A helix-borne glutamate stands out at this site on the target, a DUF1273 family protein from a Clostridia bacterium (the sequence may be a single domain of it). The binder is a 122-residue nanobody, numbered sequentially along its chain rather than by an antibody scheme. All structures and binding outcomes here come from computation, and none has been measured.

Target: MIITFFGHSDFVSTPEVKGRLSEIIEESAKAGELTLYFGGYGNFDEFAFSVANSLKHKTRARHIFVTPYITESYEKNHLSYIKESYDGILYPPLEGVPYRFAISARNKWLVENSDLIVFFVRRRFGGAYTAYLHAKKKGKQIINLCNFSKTE

Starting binder: QVQLQESGGGLVQAGGSLRLSCAAAGRGFSTYAMGWFRQAPGKEREFVGTMGGLGLTAYYADSVKGRFIISRDNAKNTVYLQMNSLKPEDTAVYYCAASRGGFFHPDGYDYWGQGTQVTVSS

The predicted pose of the binder on its target:
Amino acid sequence: MIITFFGHSDFVSTPEVKGRLSEIIEESAKAGELTLYFGGYGNFDEFAFSVANSLKHKTRARHIFVTPYITESYEKNHLSYIKESYDGILYPPLEGVPYRFAISARNKWLVENSDLIVFFVRRRFGGAYTAYLHAKKKGKQIINLCNFSKTE
Amino acid sequence: QVQLQESGGGLVQAGGSLRLSCAAAGRGFSTYAMGWFRQAPGKEREFVGTMGGLGLTAYYADSVKGRFIISRDNAKNTVYLQMNSLKPEDTAVYYCAASRGGFFHPDGYDYWGQGTQVTVSS
């Protein structure tokens, strides 16, 4: 089973959200081998990675960083520092995608190549919301850990 | 939009410790990854360490790993650098910086402090 995570970059954790995310990860690990995809973008990604790491001894999940960039500069200045924290790095097939669209293309790939997408999305704008709309369009299994805010 | 001010620099003997502070003014401190960088005379600014917005993840340059510790207090809008087992090679101007993306290179940081001098005598 493959799970990926999207949430707002200004996310702030609560015990309730932590408990719900922990249950999702633990229950998913009972069904078989678990792989977690991370994009390394914003507070919710940091939070999900921290929760997943705290459960790793129980779940034995594989933690994979999915990179939007493969340039030599990014490898030296980013991937080299984080690679020890993950079980692997995945380079999605983004050949021909202009650099300015790499993050959105990676996020689209994550949605399309995951079995379950866990969201923390309350605003109807931004990258996490764009990923949420794409997941709905593709008929993916979705869990949103919060409710949408009233009108924008 | 974020204003940053370092403090706590000074002169210290080799083997000693210092704690730097970086106070942030403005909105959204907890949404920024906070980095520490340093620049010795005649050298390029180099990465020291970075911490995510929630204070749950941190990464360090190999030259300081195990000696320096980043922490942050989001209620006080402050990030710290605890520097232990200081060496003369640690002598530099130390800068704090803020980024929405959390890079390990100066080009990835949008807001910078003015710097504080750290001098380690042998």

That glutamate is E46. In the starting design, it hydrogen-bonds to the backbone of the binder's CDR2 at G53, L54, L56 and T57. In CDR3, F103 and F104 lie against a second patch around target Y74, H78 and Y81. Each step makes one swap in the working design, the best up to that point, and is judged against it.

Step 1, G52E in CDR2, gives a far poorer predicted binder. The glycine only grazes target E46, and the variant cannot be placed reliably on the target. A glutamate here may crowd the loop, repel E46, or both.

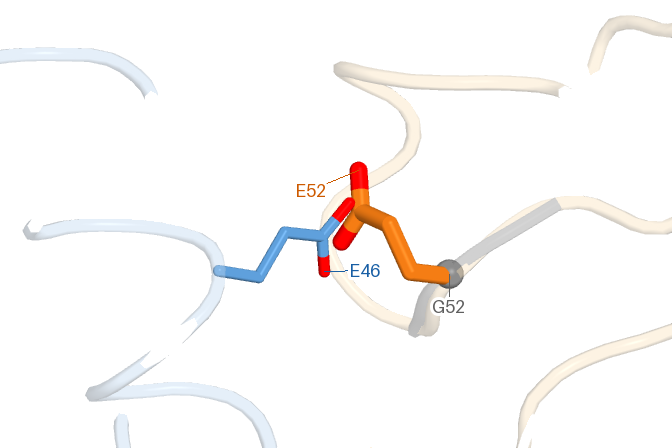
G52E near target E46, with the variant laid onto the earlier pose; in close-ups the old side chain is gray, the new one orange and target residues blue. Throughout, dashed lines are the polar contacts of just the one model drawn; the text counts only contacts that most of the models share.

Step 2 is H105P in CDR3, and the modelled interaction gets stronger. The histidine rests against target N77, whereas the proline just brushes Y74, and the pose shifts. Binder G55 gains a backbone hydrogen bond to target E46, T57 reaches target F49, and F103 forms a main-chain hydrogen bond with target G40. Binder Y59 leaves target I82, and F104 leaves N77. Proline restricts the backbone, so the gain plausibly comes from loop shape more than from its own contact. H105P joins the working design.

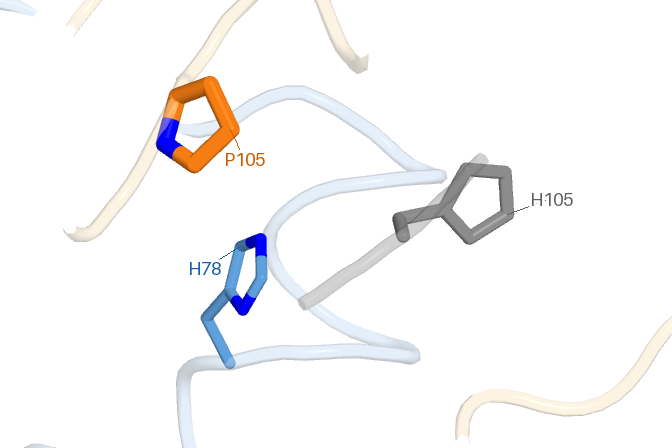
H105P beside target H78, with the old binder laid onto the new pose.

With G52V in step 3, the modelled interaction becomes much weaker. Glycine's faint contact with target E46 again gives way to an uncertain placement. Valine is uncharged, so repulsion cannot explain both swaps here. More likely, the position has no room for either side chain or needs glycine's backbone freedom.

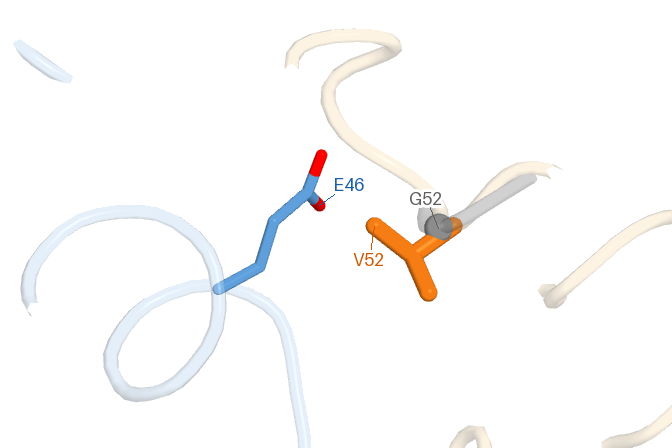
G52V and target E46.

Step 4, G55F in CDR2, yields a much poorer predicted binder. The glycine hydrogen-bonds to target E46 through its backbone, while the phenylalanine variant has no dependable pose. A bulky ring may be incompatible with the turn that presents this backbone to the glutamate.

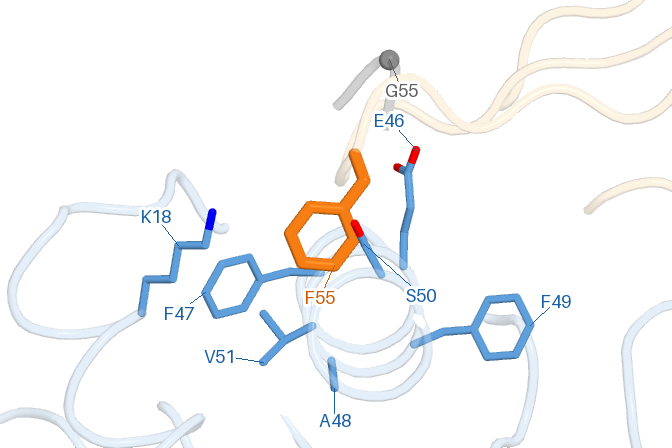
G55F laid onto the earlier pose, with target K18 and the stretch from E46 to V51.

In step 5, G101V in CDR3 leaves the modelled interaction about the same. Glycine skims target G40 and Y41, and valine makes fuller contact with Y41. Meanwhile, binder G55 loses its bond to E46 and T57 loses touch with F49. The gain and losses may offset one another, and glycine stays.

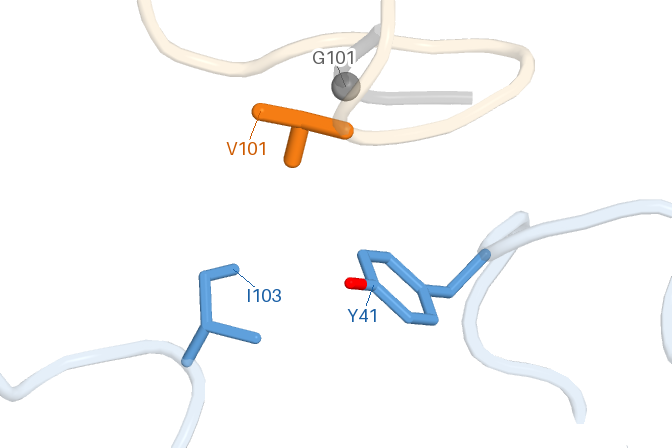
G101V with target Y41 and I103.

Step 6 introduces L56Q in CDR2, and the result is a poorer predicted binder. Leucine lies across target E46, F47 and S50. Glutamine keeps the backbone bond and side-chain contact with E46 but lets go of the other two. The links from binder G55 to E46, T57 to F49 and F103 to G40 also disappear. A polar amide seems a poor substitute for leucine beside the target's F47 ring.

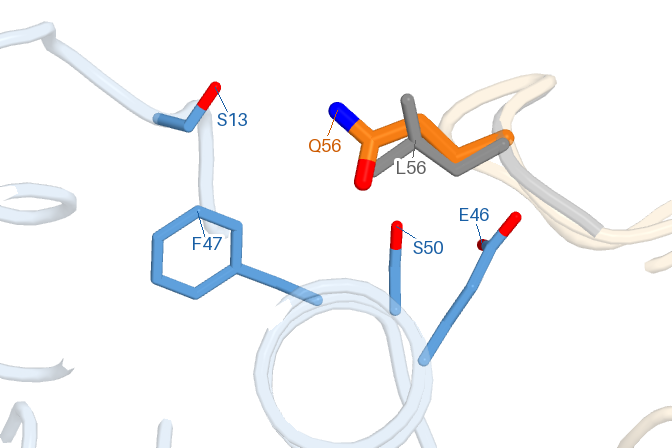
L56Q with target S13, E46, F47 and S50.

G53S, the CDR2 swap in step 7, weakens the modelled interaction. Serine retains glycine's backbone bond to target E46 and adds a hydrogen bond to N43, while the G55 bond to E46 and the T57 contact with F49 are lost. Those same losses accompany an unchanged outcome in step 5, so they may not be the whole explanation. Even a small side chain could strain this loop by more than a new hydrogen bond repays.

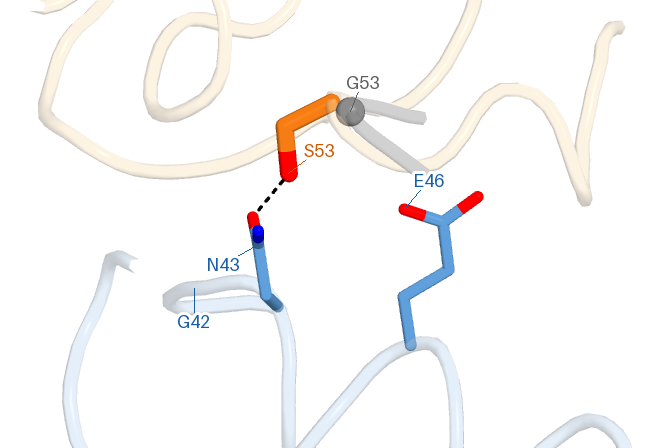
G53S with target G42, N43 and E46.

Step 8, L56G, makes the design a far poorer predicted binder. The leucine that covers target E46, F47 and S50 is gone, and no trustworthy pose emerges. Together with the milder setback from glutamine, this suggests that position 56 needs side-chain bulk, preferably nonpolar.

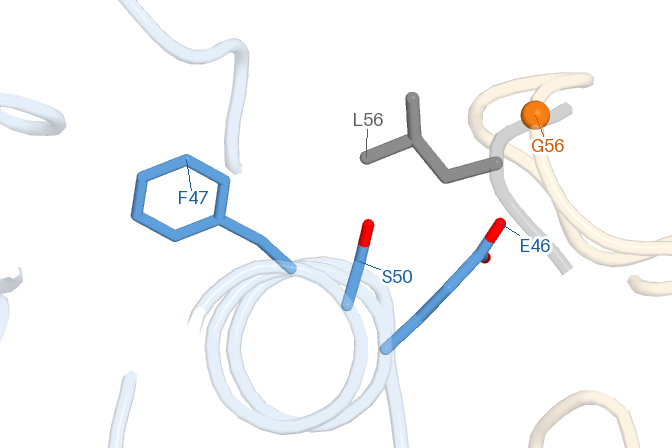
L56G with target E46, F47 and S50.

In step 9, L54R in CDR2 sharply weakens the modelled interaction. Leucine nestles among target N43, E46 and F47 and bonds to E46 through its backbone. The arginine variant finds no clear seat on the target. Although acidic residues lie nearby, a long, charged side chain probably fits badly where leucine is tucked in.

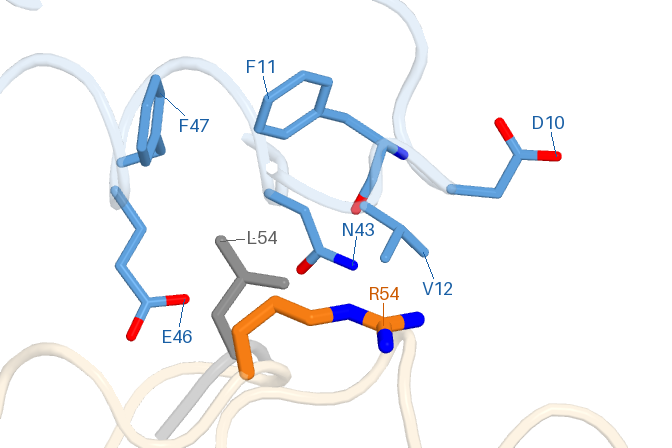
L54R with target D10, F11, V12, N43, E46 and F47.

Step 10 tries L54W, which is a much poorer predicted binder. Leucine's fit against target N43, E46 and F47 is replaced by an unresolved pose. Tryptophan is largely nonpolar, so hydrophobicity alone appears insufficient, and its broad, rigid rings may exceed the available space.

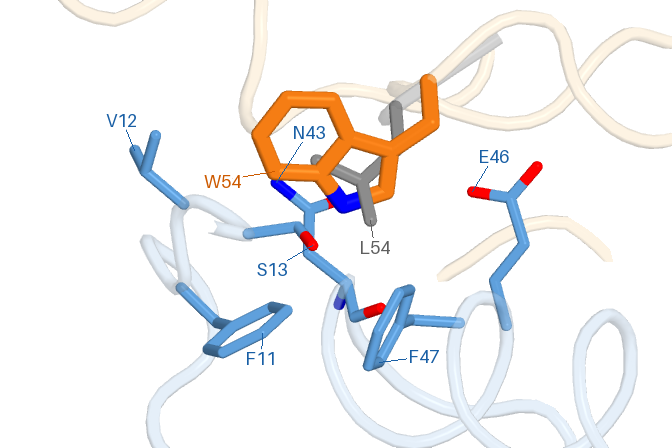
L54W with target F11, V12, S13, N43, E46 and F47.

Y59L in CDR2, at step 11, makes little difference to the modelled interaction. Tyrosine leans on target Y81, while leucine only just reaches S85, and binder D107 loses a hydrogen bond to target Y69. Neither lost contact seems essential in this pose. The working design keeps its tyrosine.

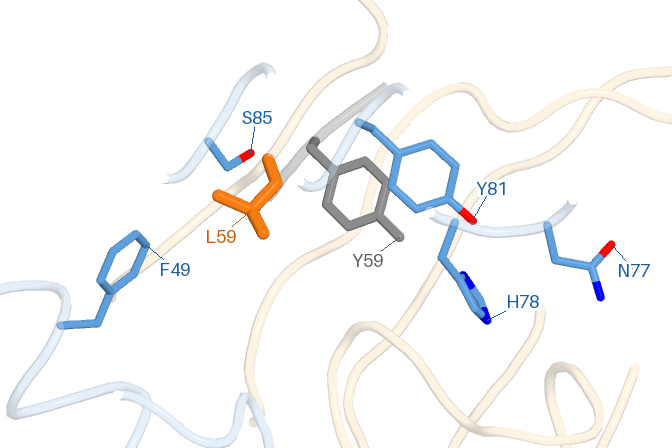
Y59L with target F49, N77, H78, Y81 and S85.

Step 12 is F104D in CDR3, and the modelled interaction gets weaker. Phenylalanine sits among target F65, Y74, H78, Y81 and I82. Aspartate hydrogen-bonds to Y74 and H78 and still touches I82, but no longer reaches F65 or Y81. Binder F103 picks up I82 but loses its bond to G40, and the D107 bond to Y69 goes too. The new hydrogen bonds probably do not make up for removing a ring and placing a charge in this aromatic patch.

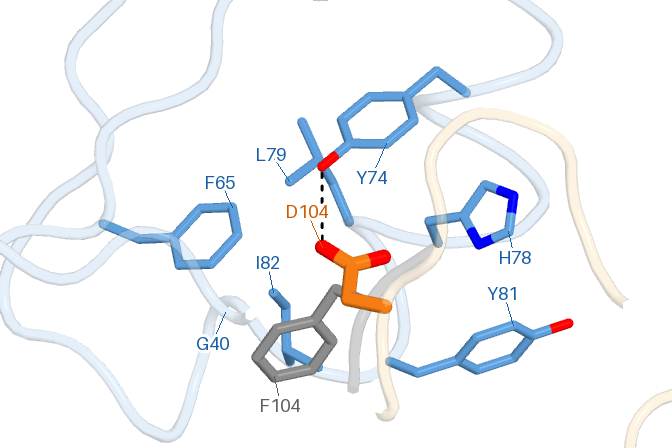
F104D with target G40, F65, Y74, H78, L79, Y81 and I82.

Step 13, T57L in CDR2, gives a better predicted binder. Threonine bonds to target E46 through both its backbone and its hydroxyl, and touches F49. Leucine gives up the hydroxyl bond, keeps the backbone bond and the packing against E46 and F49, and extends to S50. Covering more of the helix with a nonpolar side chain appears to be worth more than the lost bond. T57L is carried forward.

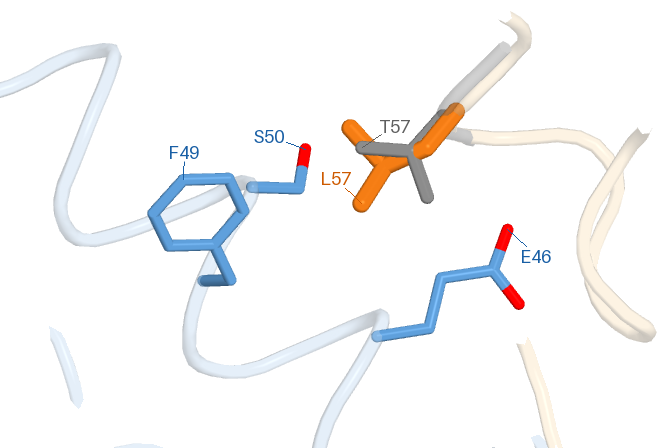
T57L with target E46, F49 and S50.

In step 14, L54S leaves the modelled interaction far weaker. Leucine at this stage contacts target F11, N43, E46 and F47. Serine hydrogen-bonds to N43 and E46 but provides none of that packing. Binder F103 gains contact with target G40, while the links from G55 to E46, F104 to Y86 and P105 to H78 are lost. Taken with arginine and tryptophan, serine suggests that this pocket calls for a nonpolar side chain of about leucine's size.

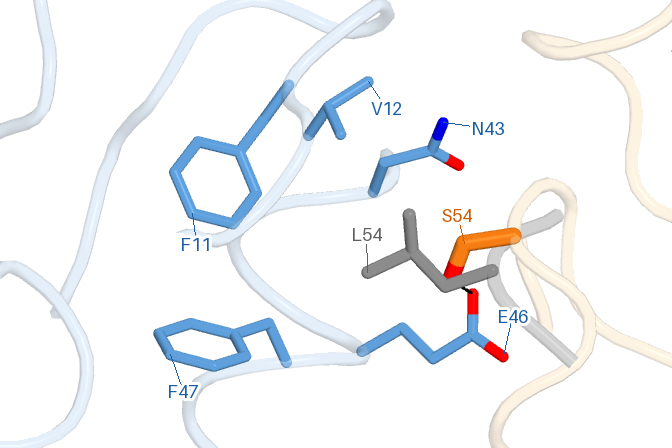
L54S with target F11, V12, N43, E46 and F47.

Step 15, G108F in CDR3, produces a better predicted binder. Neither residue makes lasting contact with the target, so direct contacts do not explain the gain. Elsewhere, binder Y59 gains a hydrogen bond to target S80, G102 forms a main-chain bond with target G42, and F103 settles against target Y41. Binder T31 leaves target S9, and the binder's framework F47 leaves target N77 and H78. The new ring may act indirectly by shaping CDR3. G108F is kept.

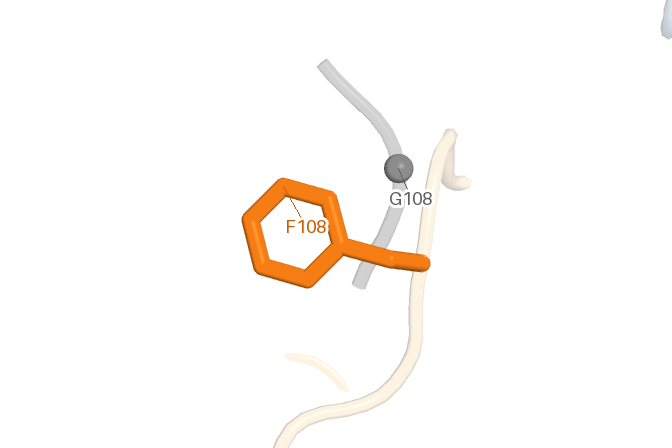
G108F, with no target residue near enough to be drawn.

The best design overall combines H105P, T57L and G108F. It is a far better predicted binder than the starting design, and its interface is modelled with confidence.

Final binder: QVQLQESGGGLVQAGGSLRLSCAAAGRGFSTYAMGWFRQAPGKEREFVGTMGGLGLLAYYADSVKGRFIISRDNAKNTVYLQMNSLKPEDTAVYYCAASRGGFFPPDFYDYWGQGTQVTVSS

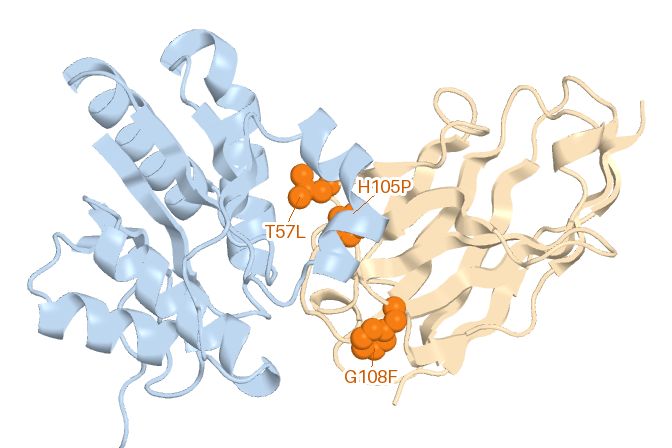
The whole final complex, with the target pale blue, the binder pale orange and the side chains that differ from the start as orange spheres.

The predictions favor a binder that wraps target E46 in backbone hydrogen bonds from CDR2 positions 53 to 57. Glycine is preferred at 52, 53 and 55, where every side chain tried is unfavorable. Leucine suits 54, among target F11, N43, E46 and F47. It also suits 56, against target F47 and S50, and 57, against F49.

In CDR3, the predictions favor phenylalanine over aspartate at 104, near target Y81, and proline at 105, which ends up against H78 and Y81. They also favor phenylalanine at 108, away from the interface. The final CDR3 backbone bonds to target G40, G42, Y74 and H78, while binder F103 lies against target Y41 and I103, though position 103 itself is untested. Positions 59 and 101 each tolerate the aliphatic swap tried. The changes to avoid are crowding the CDR2 glycines, making position 54 much larger or smaller, and trading the nonpolar packing at 54, 56 or 104 for polar or charged groups, even when these add hydrogen bonds.